# Reshaping an antibody against OsmE

The surface this antibody covers on OsmE, an osmotically inducible lipoprotein from Stutzerimonas nitrititolerans, spans a strand with an accessible backbone, nearby helices and loops, and several positively charged side chains.

Target sequence: MLKHAFIAIGLVTAVSGCASNSQNPLDRVTYRGEPLVKDVKHGMSQERVLALGGEPSSVTPRTARPGLCQEYVLYHDGHETPYYVTFDSSGHVDGKGFLTCAQMEENQR

Starting antibody Fv: VH: QVQLVESGGGLVQPGRSLRLSCAASGFTFRHINMHWVRQVPGKGLEWVSGISNGGSTTVYADFVKGRFTIARDNAKNSLFLQMNSLRAEDTALYYCAKVIPFYPSLFDGLDVWGQGTTVTVSS VL: AIQMTQSPSSLSASVGDRVTITCRTSQTSRYIFNWYQQKPGKAPKLLIYDDDSLQSGVPSRFSGSGYGTDFTLTISSLQPEDFATYFCQQLYGYSQAFGQGTKVEIK

Backbone model:
């Protein structure tokens, strides 16, 4: 069943947003069952995140604030979606989302 | 000390306009998605409108489409709601609210709210 | 349009009681749910976000759960400060709505 114009409004914004790094809001629903999506919580240790999702595709130092960004690729029906988990300087989760680490860093500038 | 302070409410006649403002402090305003939510005293909450951190995405509840315009000025840490063609049913306490920064989606939990500004539409 | 029923609309309970408030959507779509507490004359306070994540500073007696079309807020042992009105908020993409509210009163 097609959704109402709210989904279409989001698509228009992506076109008109220019350099804005926006995540698809439906990815949260699509990937809801993934351990990295449903079980990663604020304040979680890096060790616990590794246990939930295994090795990230990449790990990069953060530039907008101290810490690390771990990047994953999630798969659904042959589609790939980037997913990041960020850690503060003490190694605890302080963010997650459906963007690459580079896109997340650009939004933090 | 995250703080949101609404202003611009008042008593107006139907068909008239008001512009609400929300002054933000204590956080990096340009990074945060913002919303307007209203409440009739003693009744439920109604989402009114939302705007992305850069201002490029605006969304509206059906009952205000074409009448209300959300805007932000990131240089002045300010959020706005232009309300045109006001109706008696727009009478409410209007809150501005910010989205939780942990999961930066346009829609997520609204972790800080102002105290609201009252709009009364009555002849 | 999203249709949602929050139930009950009010309840009376005693300190120490287990309280459960439910939001049900009319569709089989998957939704993300948030929960808010509101006391008279105050702005809403976020309790639970992303279905079951506890907001900072919220006591662990509050919990969220649910699947499909039914989502619940549970207060495991009601305290005097918990007498308030509770609202759910459901999200699906750019669509969202608040429930009608549940007033929790002292018995």
């Amino acid at each position: 069943m097609l959704k109402h114009a709210f989904i279409a409004i989001g698509l228009v914004t992506a076109v008109s947003g220019c350099a804005s790094n926006s995540q698809n809001p439906l990815d949260r629903v699509t990937y809801r069952g993934e351990p990295l999506v449903k079980d990663v919580k604020h304040g979680m240790s890096q060790e616990r995140v590794l246990a939930l999702g295994g090795e990230p595709s990449s790990v990069t130092p953060r530039t907008a604030r101290p810490g690390l960004c771990q990047e994953y690729v999630l798969y659904h029906d042959g589609h790939e979606t980037p997913y990041y988990v960020t850690f503060d300087s003490s190694g605890h989760v302080d963010g997650k989302g459906f963007l690459t680490c580079a896109q997340m860093e650009e939004n933090q500038r | 000390q995250v703080q949101l302070v609404e202003s611009g409410g008042g008593l107006v006649q139907p068909g008239r306009s008001l512009r609400l403002s929300c002054a933000a402090s204590g956080f990096t305003f340009r990074h945060i998605n913002m919303h307007w939510v209203r409440q009739v005293p003693g009744k439920g909450l109604e989402w009114v409108s939302g705007i992305s951190n850069g201002g490029s995405t605006t969304v509206y509840a059906d009952f205000v489409k074409g009448r209300f315009t959300i805007a932000r000025d990131n240089a002045k840490n300010s959020l706005f709601l232009q309300m045109n063609s006001l109706r008696a049913e727009d009478t409410a306490l209007y809150y501005c609210a910010k989205v939780i920064p942990f999961y930066p989606s346009l829609f997520d939990g609204l972790d800080v709210w102002g105290q609201g500004t009252t709009v009364t539409v009555s002849s | 349009a999203i249709q949602m029923t929050q139930s009950p609309s009010s309840l009376s309970a005693s300190v120490g009681d287990r309280v459960t408030i439910t939001c049900r959507t009319s569709q089989t779509s998957r939704y993300i749910f948030n929960w808010y507490q509101q006391k008279p004359g105050k702005a809403p306070k976020l309790l639970i976000y992303d279905d079951d994540s506890l907001q900072s500073g919220v006591p662990s007696r509050f919990s969220g759960s649910g699947y499909g079309t039914d989502f619940t807020l549970t207060i495991s042992s009601l305290q005097p400060e918990d007498f308030a009105t509770y609202f759910c908020q459901q999200l699906y993409g750019y669509s969202q709505a608040f429930g009608q509210g549940t007033k929790v009163e002292i018995k």

All structures and outcomes here are computed rather than measured, so real binding may differ. HC and LC mark the antibody's heavy and light chains, each numbered sequentially, and residues without a prefix belong to OsmE. Each design is built on and compared with the working design, the best so far.

## HC H31Y and LC D52W

Q: Would these substitutions make binding weaker or stronger?

A: Much weaker, the prediction says. HC H31 hydrogen-bonds to the backbone of Q108 and R109, while LC D52 forms a salt bridge with K41, which tryptophan cannot do. The variant has no reliable placement, leaving the cause uncertain.

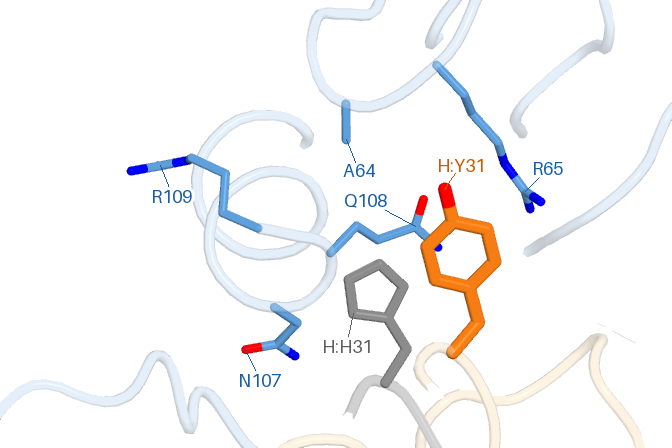
HC H31Y near Q108 and R109, with the old side chain gray, the new orange and target residues blue. Only one of the repeated predictions is pictured each time, with dashes for its possible hydrogen bonds; some don't hold up in repeat predictions, and the text doesn't count them.

## HC Y103H and LC Y49K

Q: Does this pair improve binding?

A: No, a large regression is predicted. HC Y103 rests against R28 and K96 through F98, and LC Y49 grazes H42. The new contacts are uncertain, but a smaller ring and added positive charge may both suit this basic surface poorly.

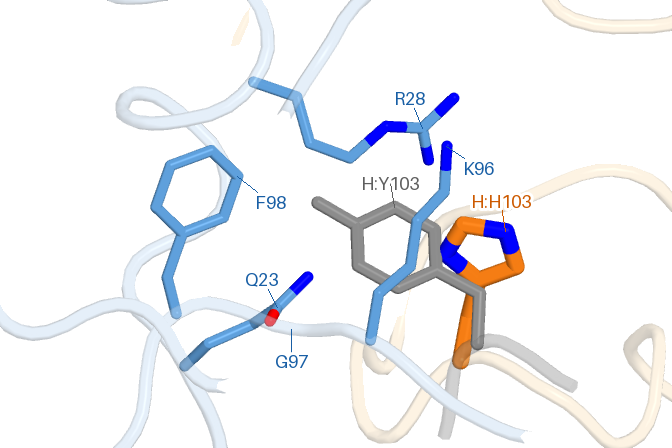
HC Y103H with R28, K96, G97 and F98.

## HC F102Y, HC P104Y and LC Y92V

Q: Is binding tightened or loosened?

A: Loosened, as modelled. Beforehand, HC F102 nestles among K41, H42 and V93 through K96, HC P104 makes only glancing contact, and LC Y92 leans on V29. No dependable structure shows which substitution matters.

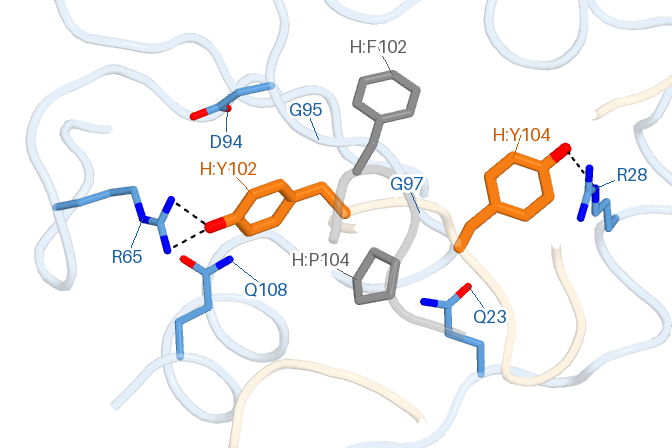
HC F102Y and HC P104Y near Q23, D94 and G95.

## HC S105T and HC D108T

Q: What do these threonines do to affinity?

A: They leave predicted affinity about unchanged. HC T105 still brushes Q23, while HC T108 gives up a salt bridge to R28, suggesting that bridge is dispensable here.

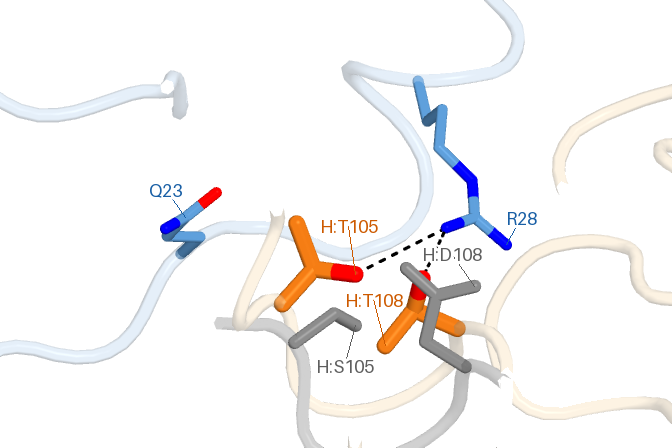
HC S105T and HC D108T with Q23 and R28.

## LC Y94T

Q: Would this design bind more weakly or more strongly?

A: More weakly, by prediction. The tyrosine lies against P25, and threonine probably cannot replace that ring-on-ring contact, though the variant's placement is unresolved.

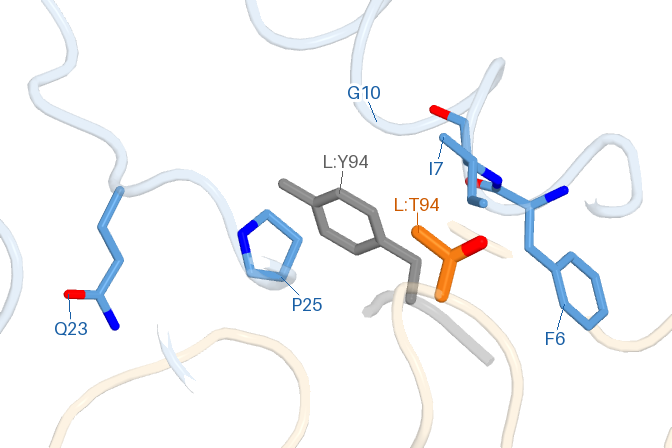
LC Y94T laid onto the earlier pose, near Q23 and P25.

## LC D51W, LC Y92V and LC S95G

Q: Is this combination an improvement?

A: No, computed binding declines. LC W51 trades a salt bridge with R32 for packing against R28, V29 and R32. LC V92 loses V29, and LC G95 stays clear of the target. The antibody shifts, breaking the LC D52 bridge to K41, so the losses may outweigh the new packing.

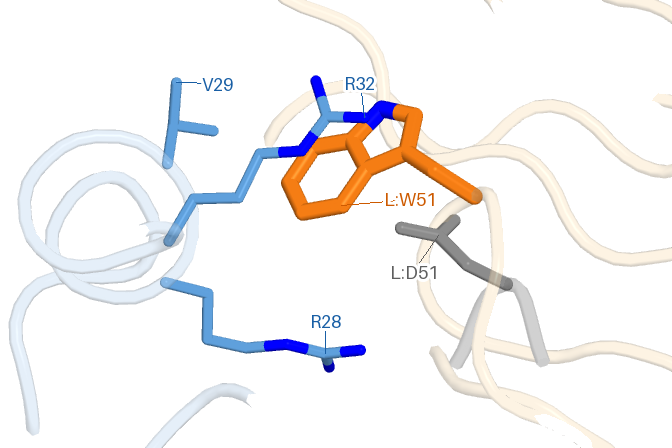
LC D51W with R28, V29 and R32.

## LC S95N

Q: Does this substitution tighten or loosen binding?

A: Seemingly neither, in the model. Neither side chain holds a target contact, although the pose moves and HC Y103 leaves F98. The starting antibody remains the working design.

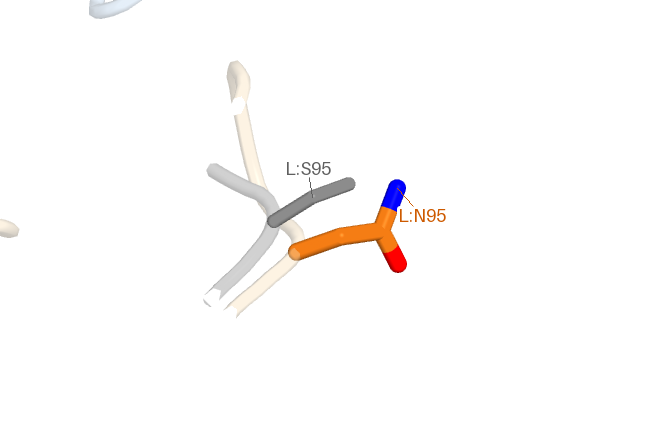
LC S95N, with the old binder laid onto the new pose and no target residue nearby.

## LC S29D and LC Y31G

Q: What does this pair do to affinity?

A: It raises predicted affinity, and both substitutions carry forward. LC D29 forms a salt bridge with R32 where serine had no lasting contact, while LC G31 loses the tyrosine's backbone hydrogen bond to R32. The antibody resettles, giving up bridges from LC D51 to R32 and HC D108 to R28. Flexible glycine may help the aspartate reach its partner, but neither is tested alone.

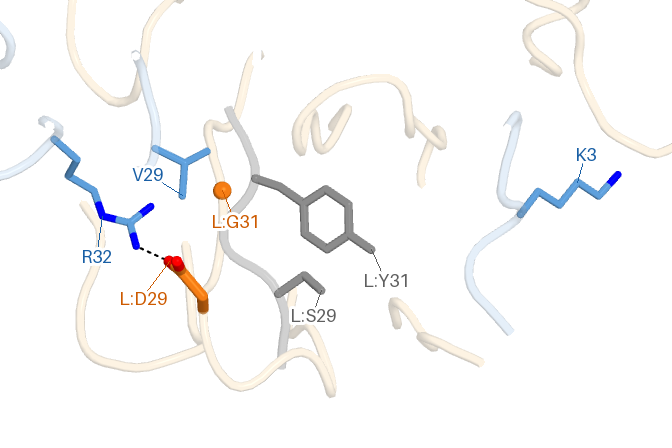
LC S29D and LC Y31G near V29 and R32.

## LC G93W

Q: Would tryptophan here weaken or strengthen binding?

A: It is expected to weaken it greatly. Glycine skims P25 and L26, whereas tryptophan presses against L26 and LC Y92 loses its own contact there. The shifted pose suggests too little room for the large ring.

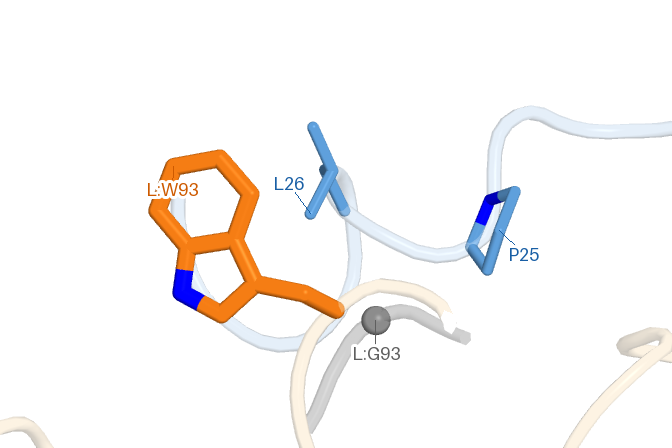
LC G93W with P25 and L26.

## HC F107L, LC G31D and LC A97F

Q: Does this design improve binding?

A: No, it is a predicted regression. LC D31 gains a salt bridge to R28, but LC D50 switches from R28 to K41, perhaps because the acids compete. LC S53 also loses its hydrogen bond to K41. HC L107 grazes R28 instead of P25, and LC F97 makes no lasting contact.

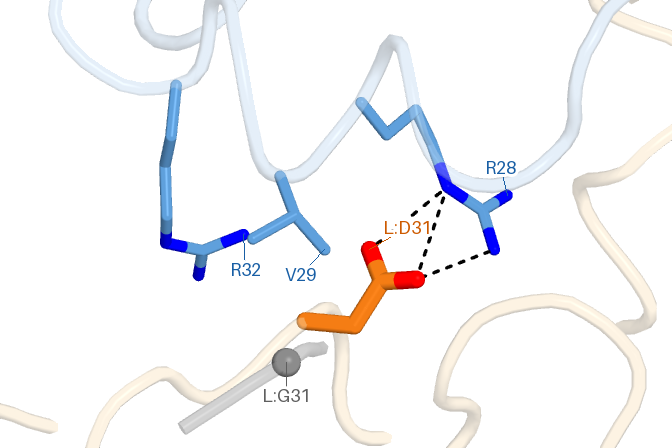
LC G31D with R28, V29 and R32.

## HC S52N

Q: With asparagine here, is binding tightened or loosened?

A: Tightened, according to the model, and HC N52 joins the working design. Serine has no steady partner, while asparagine hydrogen-bonds to S20 as the pose adjusts. Its longer polar side chain plausibly supplies the reach.

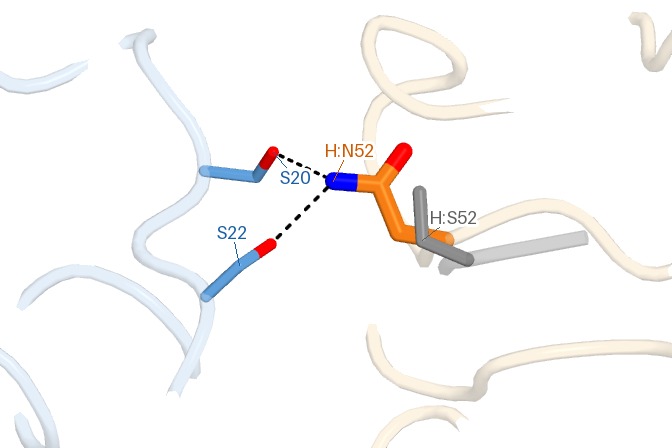
HC S52N near S20 and S22.

## HC N53Y, HC P104L and LC I32L

Q: What happens to affinity?

A: Computed affinity falls. HC Y53 exchanges a hydrogen bond to S20 for bonding and packing with N107. HC L104 gains a backbone hydrogen bond to Q23, and LC L32 stays against R28. These contacts do not clearly explain the decline.

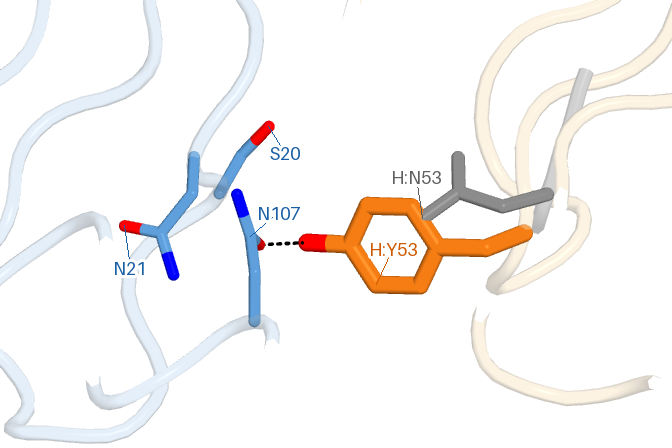
HC N53Y with S20, N21 and N107.

## HC F102Y, LC D50E and LC D52E

Q: Would this trio make binding weaker or stronger?

A: Far weaker, as predicted. HC Y102 gains hydrogen bonds to the V40 and H42 backbone but loses packing against V93 and D94. LC E50 keeps its bridge to K96 and drops R28, while LC E52 loses its bridge to K41. Charge is conserved, so side-chain length may matter.

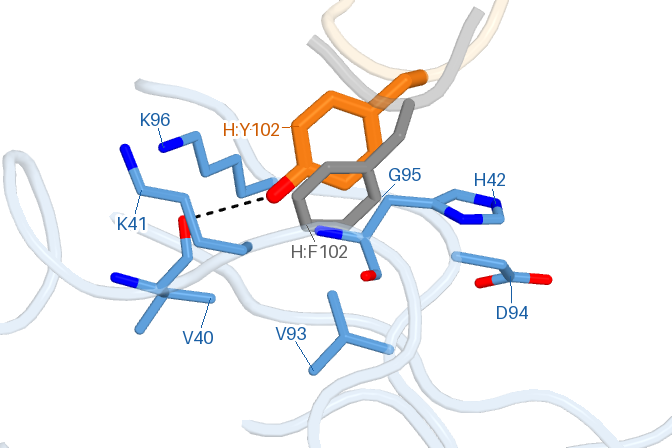
HC F102Y among V40 through H42 and V93 through K96.

## HC N52V, HC F102Y and LC S53Q

Q: Do these substitutions bring an improvement?

A: No, modelled binding drops sharply. HC V52 loses the hydrogen bond to S20, and LC Q53 only packs against K41 where serine bonded. HC Y102 loses much of its packing and its backbone bond to K96. Any of these losses could contribute.

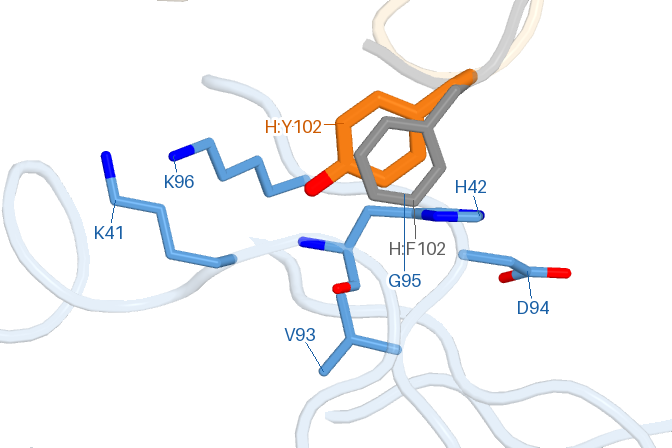
HC F102Y near H42, D94 and K96, with the old binder laid onto the new pose.

## HC P104Y and LC D52Q

Q: Does this pair tighten or loosen binding?

A: It loosens predicted binding. HC Y104 goes beyond proline's light contacts, reaching Q108 and making a backbone hydrogen bond to Q23. However, neutral LC Q52 loses the K41 salt bridge and LC S53 releases K41 too, which may cost more.

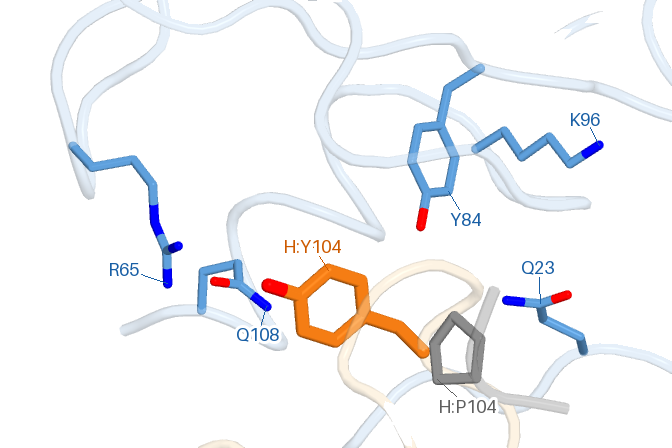
HC P104Y with Q23, Y84 and Q108.

## LC Q55E

Q: What does this glutamate do to affinity?

A: It leaves expected affinity roughly unchanged and is not kept. Neither residue steadily contacts OsmE, so the added charge apparently lacks a partner.

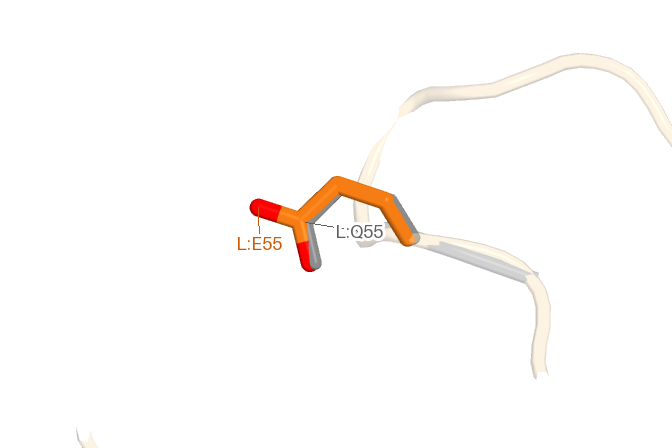
LC Q55E, with the old binder laid onto the new pose and no target residue nearby.

## HC R30K, HC Y103F and HC S105D

Q: Would this design bind more weakly or more strongly?

A: More strongly, the model predicts, and all three substitutions stay. Where serine barely reached the target, HC D105 hydrogen-bonds to Q23 and forms a salt bridge with R28, which LC D51 releases. HC P104 settles against Q23, G97 and L99. These gains may outweigh HC K30 losing a hydrogen bond to the R109 backbone and HC F103 leaving G97 and F98.

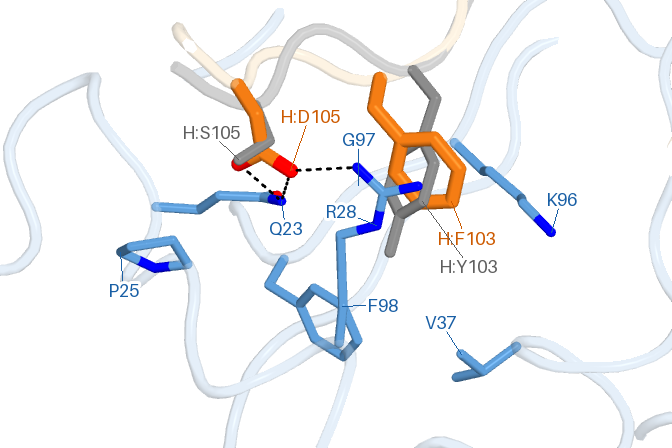
HC Y103F and HC S105D with Q23, R28 and K96.

## The resulting antibody

The best design carries HC R30K, HC S52N, HC Y103F, HC S105D, LC S29D and LC Y31G. It is predicted to bind far better than the start, with a confidently modelled interface.

Final sequence: VH: QVQLVESGGGLVQPGRSLRLSCAASGFTFKHINMHWVRQVPGKGLEWVSGINNGGSTTVYADFVKGRFTIARDNAKNSLFLQMNSLRAEDTALYYCAKVIPFFPDLFDGLDVWGQGTTVTVSS VL: AIQMTQSPSSLSASVGDRVTITCRTSQTDRGIFNWYQQKPGKAPKLLIYDDDSLQSGVPSRFSGSGYGTDFTLTISSLQPEDFATYFCQQLYGYSQAFGQGTKVEIK

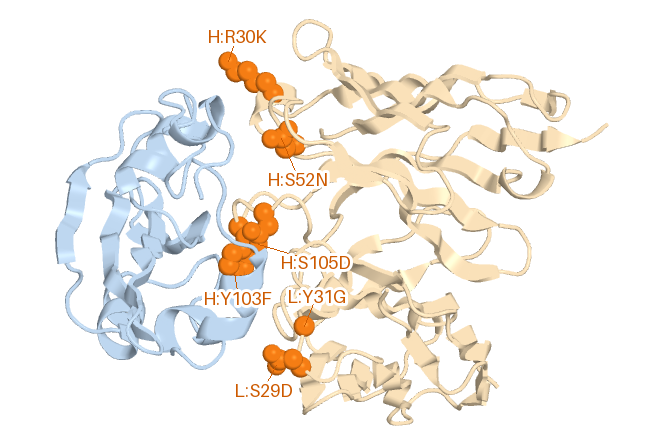
The final complex, with OsmE pale blue, the antibody pale orange and substituted side chains as orange spheres.

## What OsmE wants from a binder

The predictions favor an aromatic core against the target's strand. HC F102 covers V93 through K96 and pairs with the K96 backbone, HC F103 lies against R28 and K96, and HC P104 packs alongside. Nearby, LC Y92 and LC Y94 cover P25, L26 and V29.

Around that core, they favor short acids with specific partners: HC D105 for R28, LC D50 for R28 and K96, and LC D52 for K41, supported by LC S53. They also favor HC N52 and the pairing of LC D29 with LC G31, although the S20 hydrogen bond and the LC D29 salt bridge are not among the final contacts.

The predictions argue most directly against bulk at LC G93 and against removing the ring of LC Y94. Every design with HC F102Y, or with HC P104 or LC D52 replaced, also fares worse, though always alongside other substitutions. Adding a contact is no guarantee of better predicted binding, so check what the rest of the interface gives up.